The target was a bacterial DUF2283 domain-containing protein, or possibly one domain of it. Its site was a surface of strands and adjoining loops, where hydrophobic side chains lay among many acidic ones. The binder was a nanobody, numbered here sequentially rather than by an antibody convention.

Target sequence: MNVRYDKEGDILYILSSEGPVKDTVEVGEDVFLEIGENNEIVGIEIWQARKNVFIELIRYIEDIKNSVEHKIAG

Starting nanobody: QVQLVESGGGLVQTGDSLRLSCAASGRTSNINKMGWFRQAPGKERELVAAIILSTGKAYYADFAKGRFTISRDNAKNMLYLRMSSLKPEDTAVYYCAALTGGGFLSSADDYAYWGQGTQVTVSS

Predicted starting complex, target first:
């Protein structure tokens, strides 16, 4: 499984297999599935990744950091 | 086994509009994304706009937003780029490209098929 990020376009691409793409479908706002010949998921494309992915990741990291600081201080 | 042929380039003046066309032929059923790229002398090829053929959802480079419109006609296997408010810095060879596998619509290296290019020259 390969994860690629286009900084200029702010697009996150998660490639799960190599092969022809039969169809691309929008499954949520700015979220697309790439479907292979056997209806397998070939890839997932997430546009506006800073908004849609990275904000939640940053929140999770801050939660971990706060938990560690509280434990150490107390 | 996909052939792409661009047309519509030419010499125009600042502020003019142009429409580029790209005819796709051959084994077009596997194409899931198409795009327009451009290359000025001494520069690397850069994305102008790309489109997901099944959904019509389009992506634009920042310099193209508000001035350029990509569209497609799936029945005719045609891709279009309408360029308005043209500037001298838009002078380049414009290429049509097709992506048949997984990959970024913004990454030239992911596109498997390319046209020969059409020259657009914008004079002041």
């Amino acid at each position: 499984m390969n994860v690629r990020y286009d900084k200029e376009g702010d697009i996150l691409y998660i490639l799960s297999s190599e092969g022809p793409v039969k169809d691309t479908v929008e499954v949520g706002e700015d979220v697309f599935l790439e479907i292979g010949e056997n209806n397998e998921i070939v890839g997932i494309e997430i546009w506006q990744a800073r908004k849609n992915v990275f904000i939640e990741l940053i929140r999770y990291i801050e939660d971990i950091k706060n938990s560690v600081e509280h434990k150490i201080a107390g | 086994q996909v052939q792409l042929v661009e047309s519509g380039g030419g010499l125009v003046q600042t502020g003019d509009s142009l429409r580029l066309s790209c005819a796709a032929s051959g084994r077009t059923s596997n194409i899931n994304k198409m795009g327009w790229f451009r290359q000025a002398p001494g520069k690397e090829r850069e994305l102008v706009a790309a489109i997901i053929l099944s959904t019509g959802k389009a992506y634009y480079a920042d310099f193209a937003k508000g001035r350029f419109t990509i569209s497609r006609d799936n029945a005719k296997n045609m891709l279009y780029l309408r360029m308005s408010s043209l500037k001298p810095e838009d002078t380049a060879v414009y290429y049509c490209a097709a992506l048949t596998g997984g990959g970024f619509l913004s990454s030239a290296d992911d596109y498997a098929y390319w046209g020969q290019g059409t020259q657009v020259t914008v004079s002041s």

All structures and effects were computed, not measured, with each outcome drawn from a comparison of predicted interfaces. Every trial modified the incumbent, the best design up to that point. Below, edited residues are the binder's, and the residues they touched are the target's.

The first trial put aspartate in place of Ser54, a CDR2 residue hydrogen-bonded to the backbone of Thr24. This was predicted to be neutral. Aspartate kept the bond and packed against Thr24, but its charge sat near Asp23, which may have cancelled any gain.

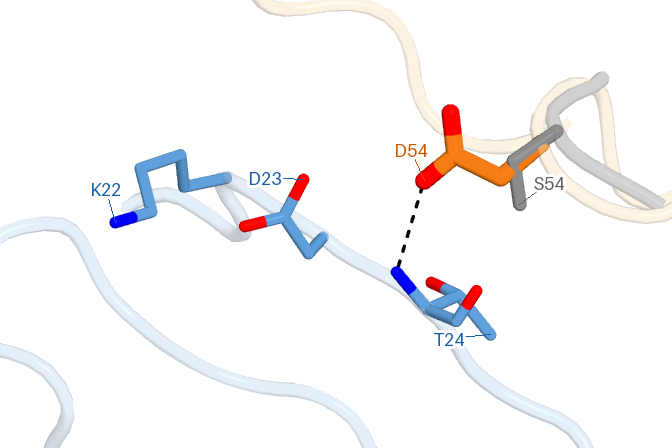
Aspartate in place of Ser54 near target Asp23 and Thr24, with the old side chain gray, the new one orange and target residues blue. The close-ups each come from a single predicted structure, whose polar contacts are dashed; the discussion ignores those that don't recur across predictions.

The second trial combined phenylalanine in place of Lys33 (CDR1) with leucine in place of Gly103 and isoleucine in place of Phe104 (both CDR3). Lys33 had formed salt bridges with Glu34 and Glu45, the Gly103 backbone had bonded to Tyr13, and Phe104 had lain against Arg4, Tyr5, Asp6, Ile11 and Tyr13. The set was predicted to be deleterious. No reliable binding mode emerged, so lost charge pairing and crowding in CDR3 remained only possible causes.

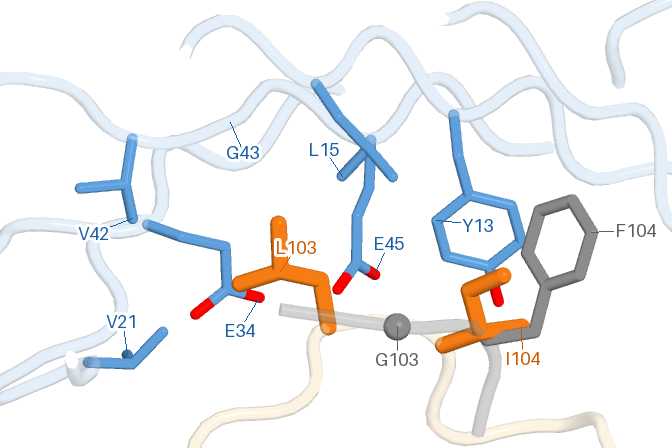
Leucine in place of Gly103 and isoleucine in place of Phe104, with target Tyr13, Leu15 and Glu45.

Next came valine in place of Thr55 (CDR2) and alanine in place of Gly101 (CDR3). Thr55 had only grazed Thr24 and Glu26, as Gly101 had Val21 and Glu34. The pair was predicted to be beneficial and was carried forward. Val55 packed against Val25 and Phe32, while Ala101 just brushed Gly19 and Val21. Added hydrophobic contact was a plausible reason, though neither edit was tested alone.

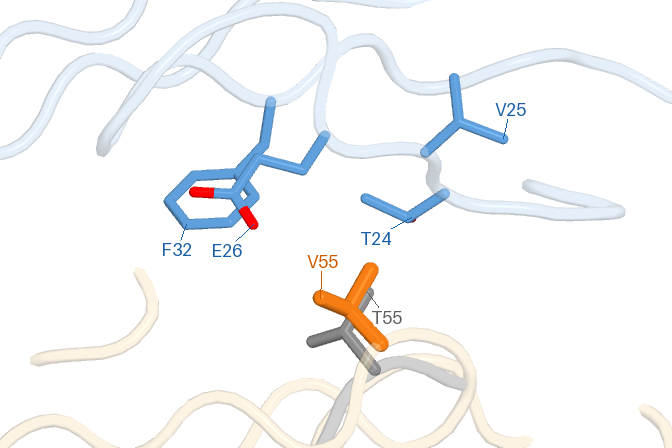
Valine in place of Thr55, with target Thr24, Val25, Glu26 and Phe32.

Trial 4 introduced histidine in place of Lys33, the partner of Glu34 and Glu45, and glutamine in place of Phe104, which covered the patch around Ile11 and Tyr13. The predicted effect was neutral. Histidine hydrogen-bonded to Glu45, and glutamine touched only Asp6 and Tyr13. Elsewhere, binder Lys57 lost its salt bridge to Glu26, while binder Val55 and Ala101 gained packing, so gains may have offset losses.

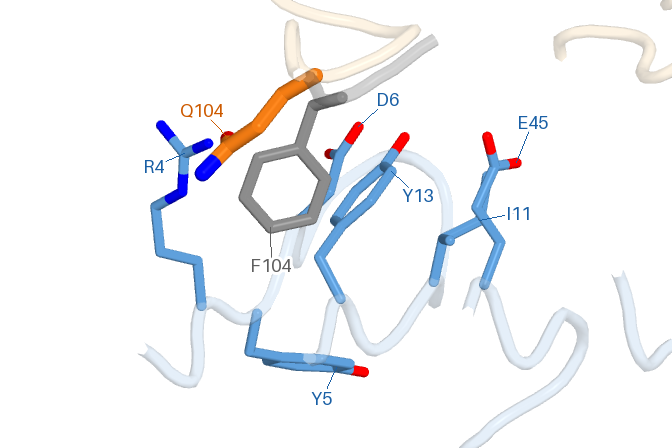
Glutamine in place of Phe104, with target Asp6, Ile11 and Tyr13.

Trial 5 tested asparagine in place of Lys57, a CDR2 residue that paired with Glu26 and Asp30 and rested on Phe32 and Trp47. It too was predicted to be neutral. Asparagine kept the aromatic contacts without the salt bridges, suggesting that these charge pairs contributed little.

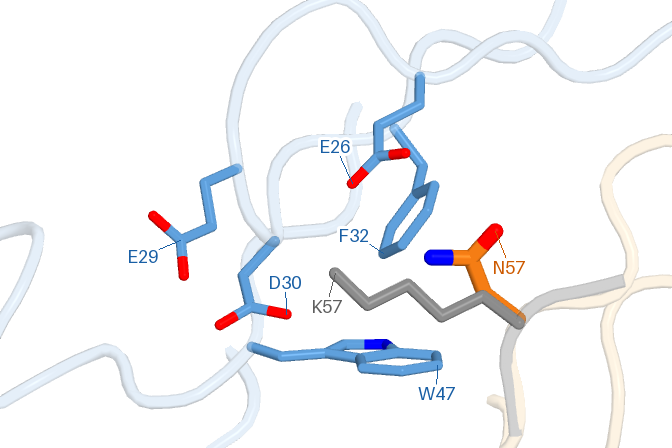
Asparagine in place of Lys57, with target Glu26, Asp30, Phe32 and Trp47.

Trial 6 returned to that position between acids and aromatics, with tyrosine in place of Lys57. The edit was predicted to be deleterious, and the complex could not be modelled with confidence. Since asparagine had been tolerated, the ring's bulk was a likelier cause than the missing charge.

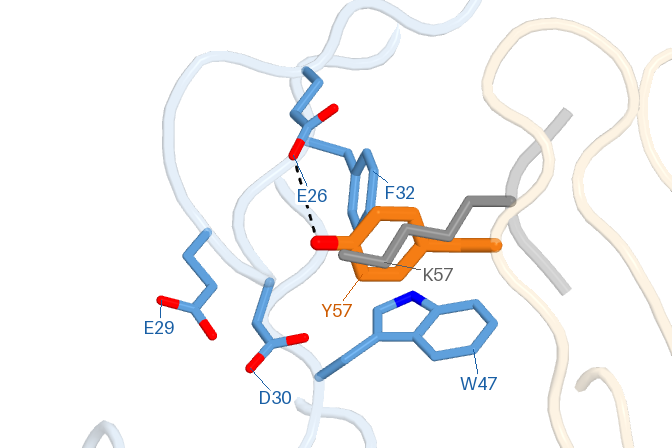
Tyrosine in place of Lys57, with target Glu26, Asp30, Phe32 and Trp47.

Trial 7 used alanine in place of Gly102, a CDR3 residue in faint contact with Tyr13, Gly19, Val21, Glu34 and Val42. The prediction was neutral. Alanine also made only glancing contacts, apparently too little to matter. The backbone bond to Tyr13 passed from binder Gly103 to Leu105, and some packing on Ile11 was lost.

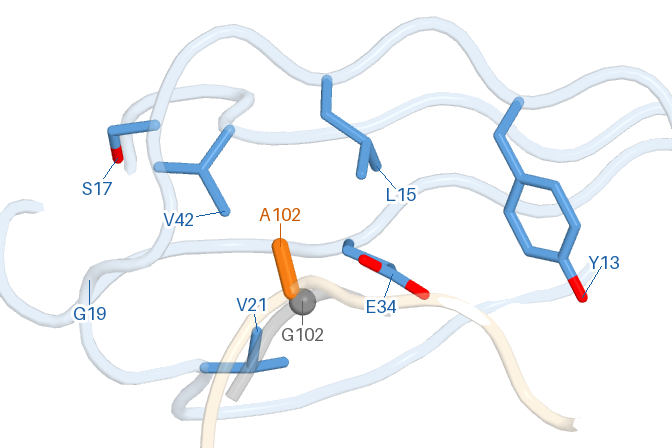
Alanine in place of Gly102, with target Tyr13, Leu15, Val21 and Val42.

Trial 8 put lysine in place of Gly102, the same loosely engaged residue. This was likewise predicted to be neutral. Lysine packed along Tyr13, Leu15, Glu18 and Val42 and bonded to the backbone from Ser17 to Gly19, while binder Asn32 left Val21. There was evidently room for a long side chain, but the contacts did not explain the lack of gain.

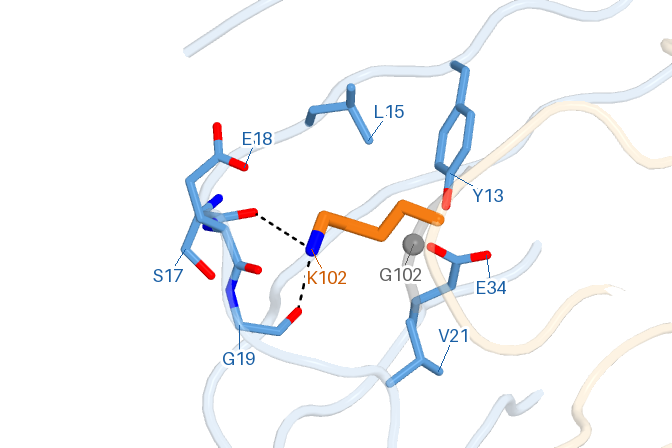
Lysine in place of Gly102, with target Tyr13, Leu15, Ser17, Glu18 and Gly19.

In trial 9, arginine stood in place of Lys33, which bridged Glu34 and Glu45. The swap was predicted to be deleterious and left no dependable model of the complex. Arginine retained the charge, and histidine had been tolerated in combination, so the long side chain and its broad tip may simply have fitted poorly.

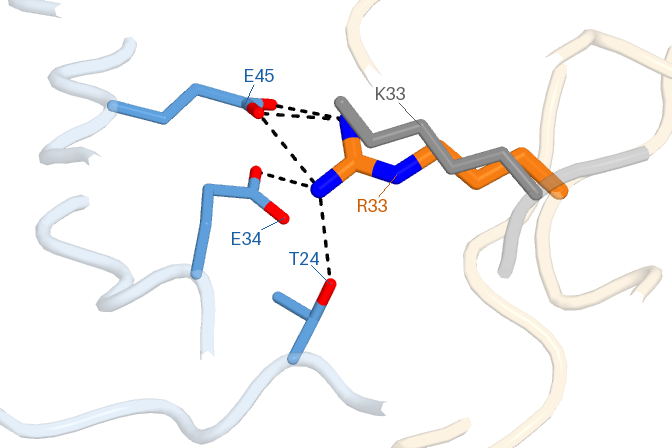
Arginine in place of Lys33, with target Thr24, Glu34 and Glu45.

Trial 10 brought isoleucine in place of Asn32 (CDR1), proline in place of Tyr59 (CDR2) and histidine in place of Leu105 (CDR3). Asn32 had touched Val21. Tyr59 had bonded to the Gly9 backbone and packed on Gly9, Ile11 and Trp47, and Leu105 had met Trp47 while its backbone bonded to Glu45. Together they were predicted to be deleterious, and the binder's placement became uncertain. Proline may have distorted the backbone, or histidine may have suited the hydrophobic surface poorly, but the edits could not be separated.

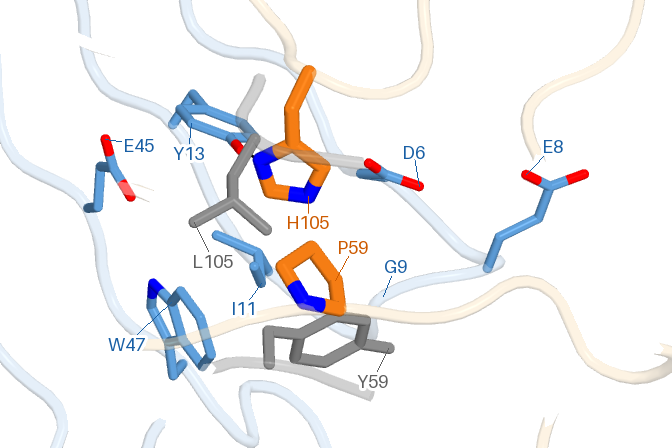
Proline in place of Tyr59 and histidine in place of Leu105, with target Gly9, Ile11 and Trp47.

Trial 11 paired aspartate in place of Asn32, next to Val21, with phenylalanine in place of Tyr59, whose contacts were Gly9, Ile11 and Trp47. The result was predicted to be neutral. Aspartate bonded to Thr24 but approached the like-charged Asp23. Phenylalanine still covered Gly9 and Trp47, hinting that the tyrosine hydroxyl was dispensable.

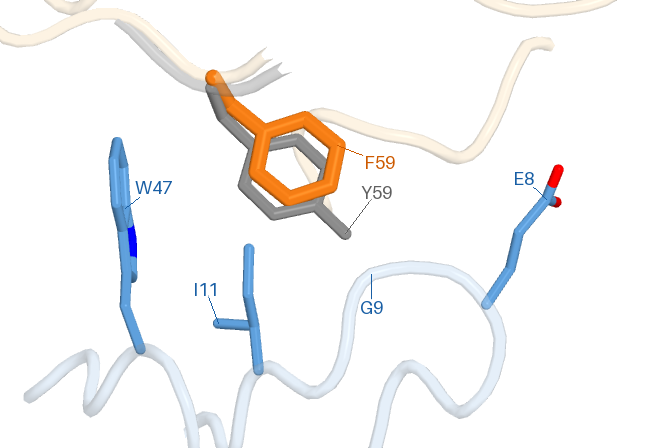
Phenylalanine in place of Tyr59, with target Gly9, Ile11 and Trp47.

Trial 12 tried alanine in place of Thr100, a CDR3 residue that skimmed Pro20 and Val21. Its predicted effect was neutral. Alanine made no lasting contact and a few contacts elsewhere lapsed, but the threonine side chain had probably contributed little.

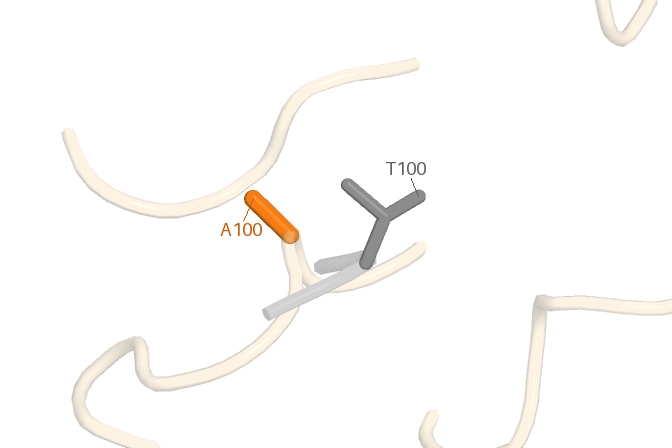
Alanine in place of Thr100, with no target residue near enough to be drawn.

Trial 13 comprised serine in place of Tyr59, isoleucine in place of Leu105 and asparagine in place of Asp110 (CDR3). Tyr59 and Leu105 had both packed on Trp47 and bonded to Gly9 and Glu45 respectively, while Asp110 had formed a salt bridge with Arg4. The combination was predicted to be neutral. Serine and isoleucine held only Trp47, and asparagine disengaged. The lost contacts, including the Arg4 bridge, therefore seemed inessential.

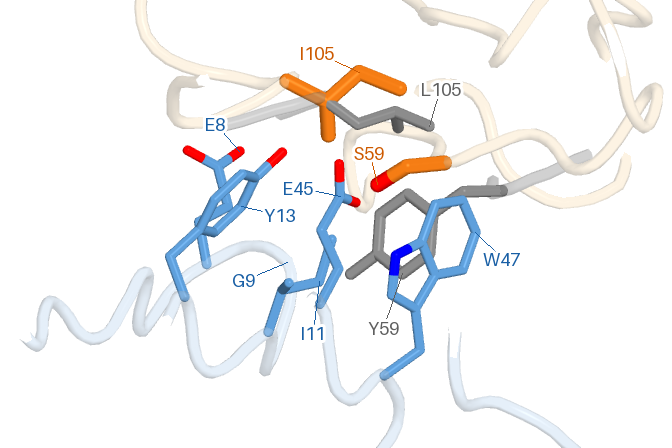
Serine in place of Tyr59 and isoleucine in place of Leu105, with target Ile11, Glu45 and Trp47.

Trial 14 put methionine in place of Phe104, whose ring spanned Arg4, Tyr5, Asp6, Ile11 and Tyr13. This was predicted to be strongly beneficial, and the design became the incumbent. Methionine touched only Asp6, Ile11 and Tyr13, and neighbouring binder Leu105 gained packing on Glu45. A flexible, nonpolar chain may have let CDR3 settle better than the rigid ring did, while keeping the Ile11 contact that glutamine had lacked.

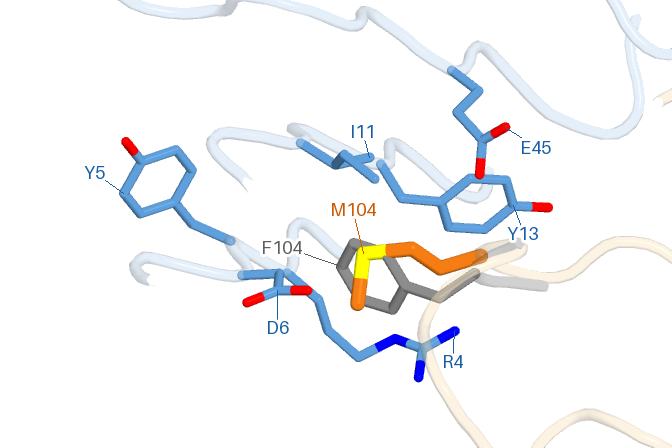
Methionine in place of Phe104, with target Asp6, Ile11, Tyr13 and Glu45.

Trial 15 joined tyrosine in place of Ser54, asparagine in place of Thr100 and phenylalanine in place of Leu105. Ser54 had bonded to the Thr24 backbone, Thr100 had grazed Val21, and Leu105 had engaged Glu45 and Trp47. The set was predicted to be strongly deleterious. Tyrosine lay along Lys22 to Thr24, asparagine made no stable contact, and phenylalanine kept Trp47 but traded Glu45 for Ile11 and Tyr13. Binder Tyr59 and Lys57 also lost contacts. The larger rings may have displaced the loops, although no single edit could be blamed.

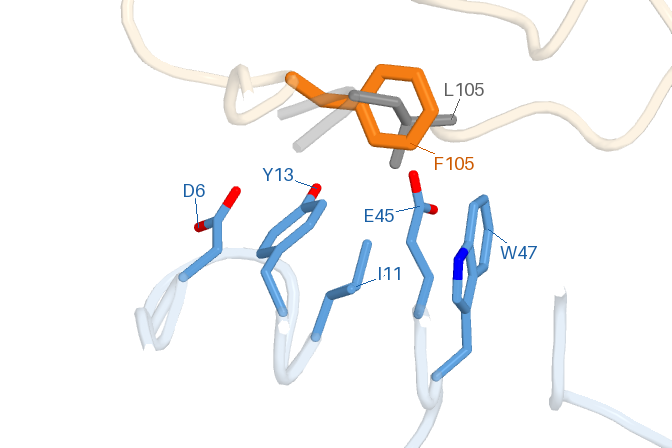
Phenylalanine in place of Leu105, with target Ile11, Tyr13, Glu45 and Trp47.

Trial 16 combined histidine in place of Asn32, phenylalanine in place of Tyr59 and isoleucine in place of Leu105. Asn32 had by then contacted Val21 and Thr24, Tyr59 had touched Gly9, Ile11 and Trp47, and Leu105 had met Glu45 and Trp47. These edits were predicted to be beneficial and were kept. Histidine added packing on Glu34, while the other two preserved their predecessors' packing. Binder Asn30 newly engaged Pro20, Val21 and Glu37. Broader CDR1 contact may explain the gain, but the credit belonged to the set.

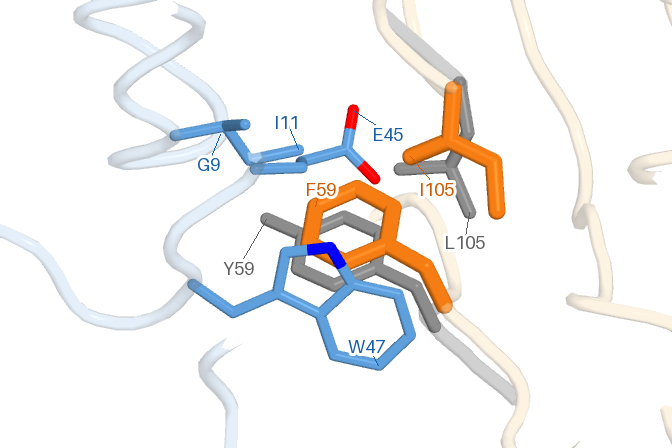
Phenylalanine in place of Tyr59 and isoleucine in place of Leu105, with target Gly9, Ile11, Glu45 and Trp47.

That design was the overall best, with a confidently modelled interface predicted to be far better than the starting one. It carried His32, Val55, Phe59, Ala101, Met104 and Ile105.

Final nanobody: QVQLVESGGGLVQTGDSLRLSCAASGRTSNIHKMGWFRQAPGKERELVAAIILSVGKAFYADFAKGRFTISRDNAKNMLYLRMSSLKPEDTAVYYCAALTAGGMISSADDYAYWGQGTQVTVSS

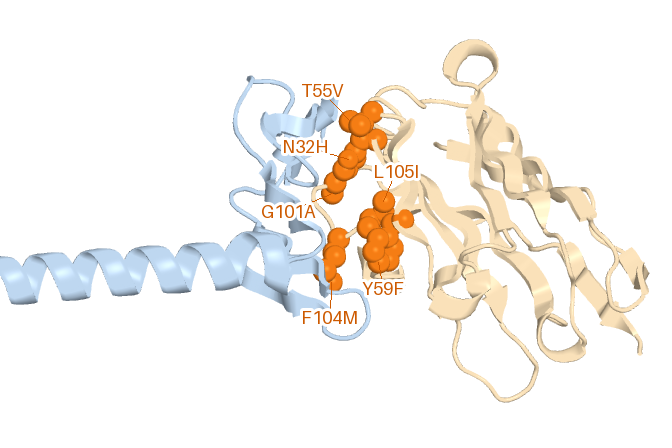
The final complex, with the target pale blue, the binder pale orange and side chains that differ from the start as orange spheres.

The predictions favored nonpolar cover of the target's Ile11, Tyr13, Phe32 and Trp47. The clearest preference was for flexible methionine at binder position 104, over Ile11 and Tyr13. Binder Ile52, Phe59 and Ile105 surrounded Trp47, with Ile52 never varied. Valine at 55 beside Val25 and histidine at 32 beside Val21 and Glu34 were favored, though only in combinations. Lysine at 33 suited Glu34 and Glu45, whereas the salt bridges from binder Lys57 and Asp110 appeared expendable, and positions 100 and 102 were permissive. The predictions argued against arginine at 33 and tyrosine at 57. Less firmly, because they came in groups, they discouraged proline at 59, a bulky residue at 103 and rings at 54 and 105.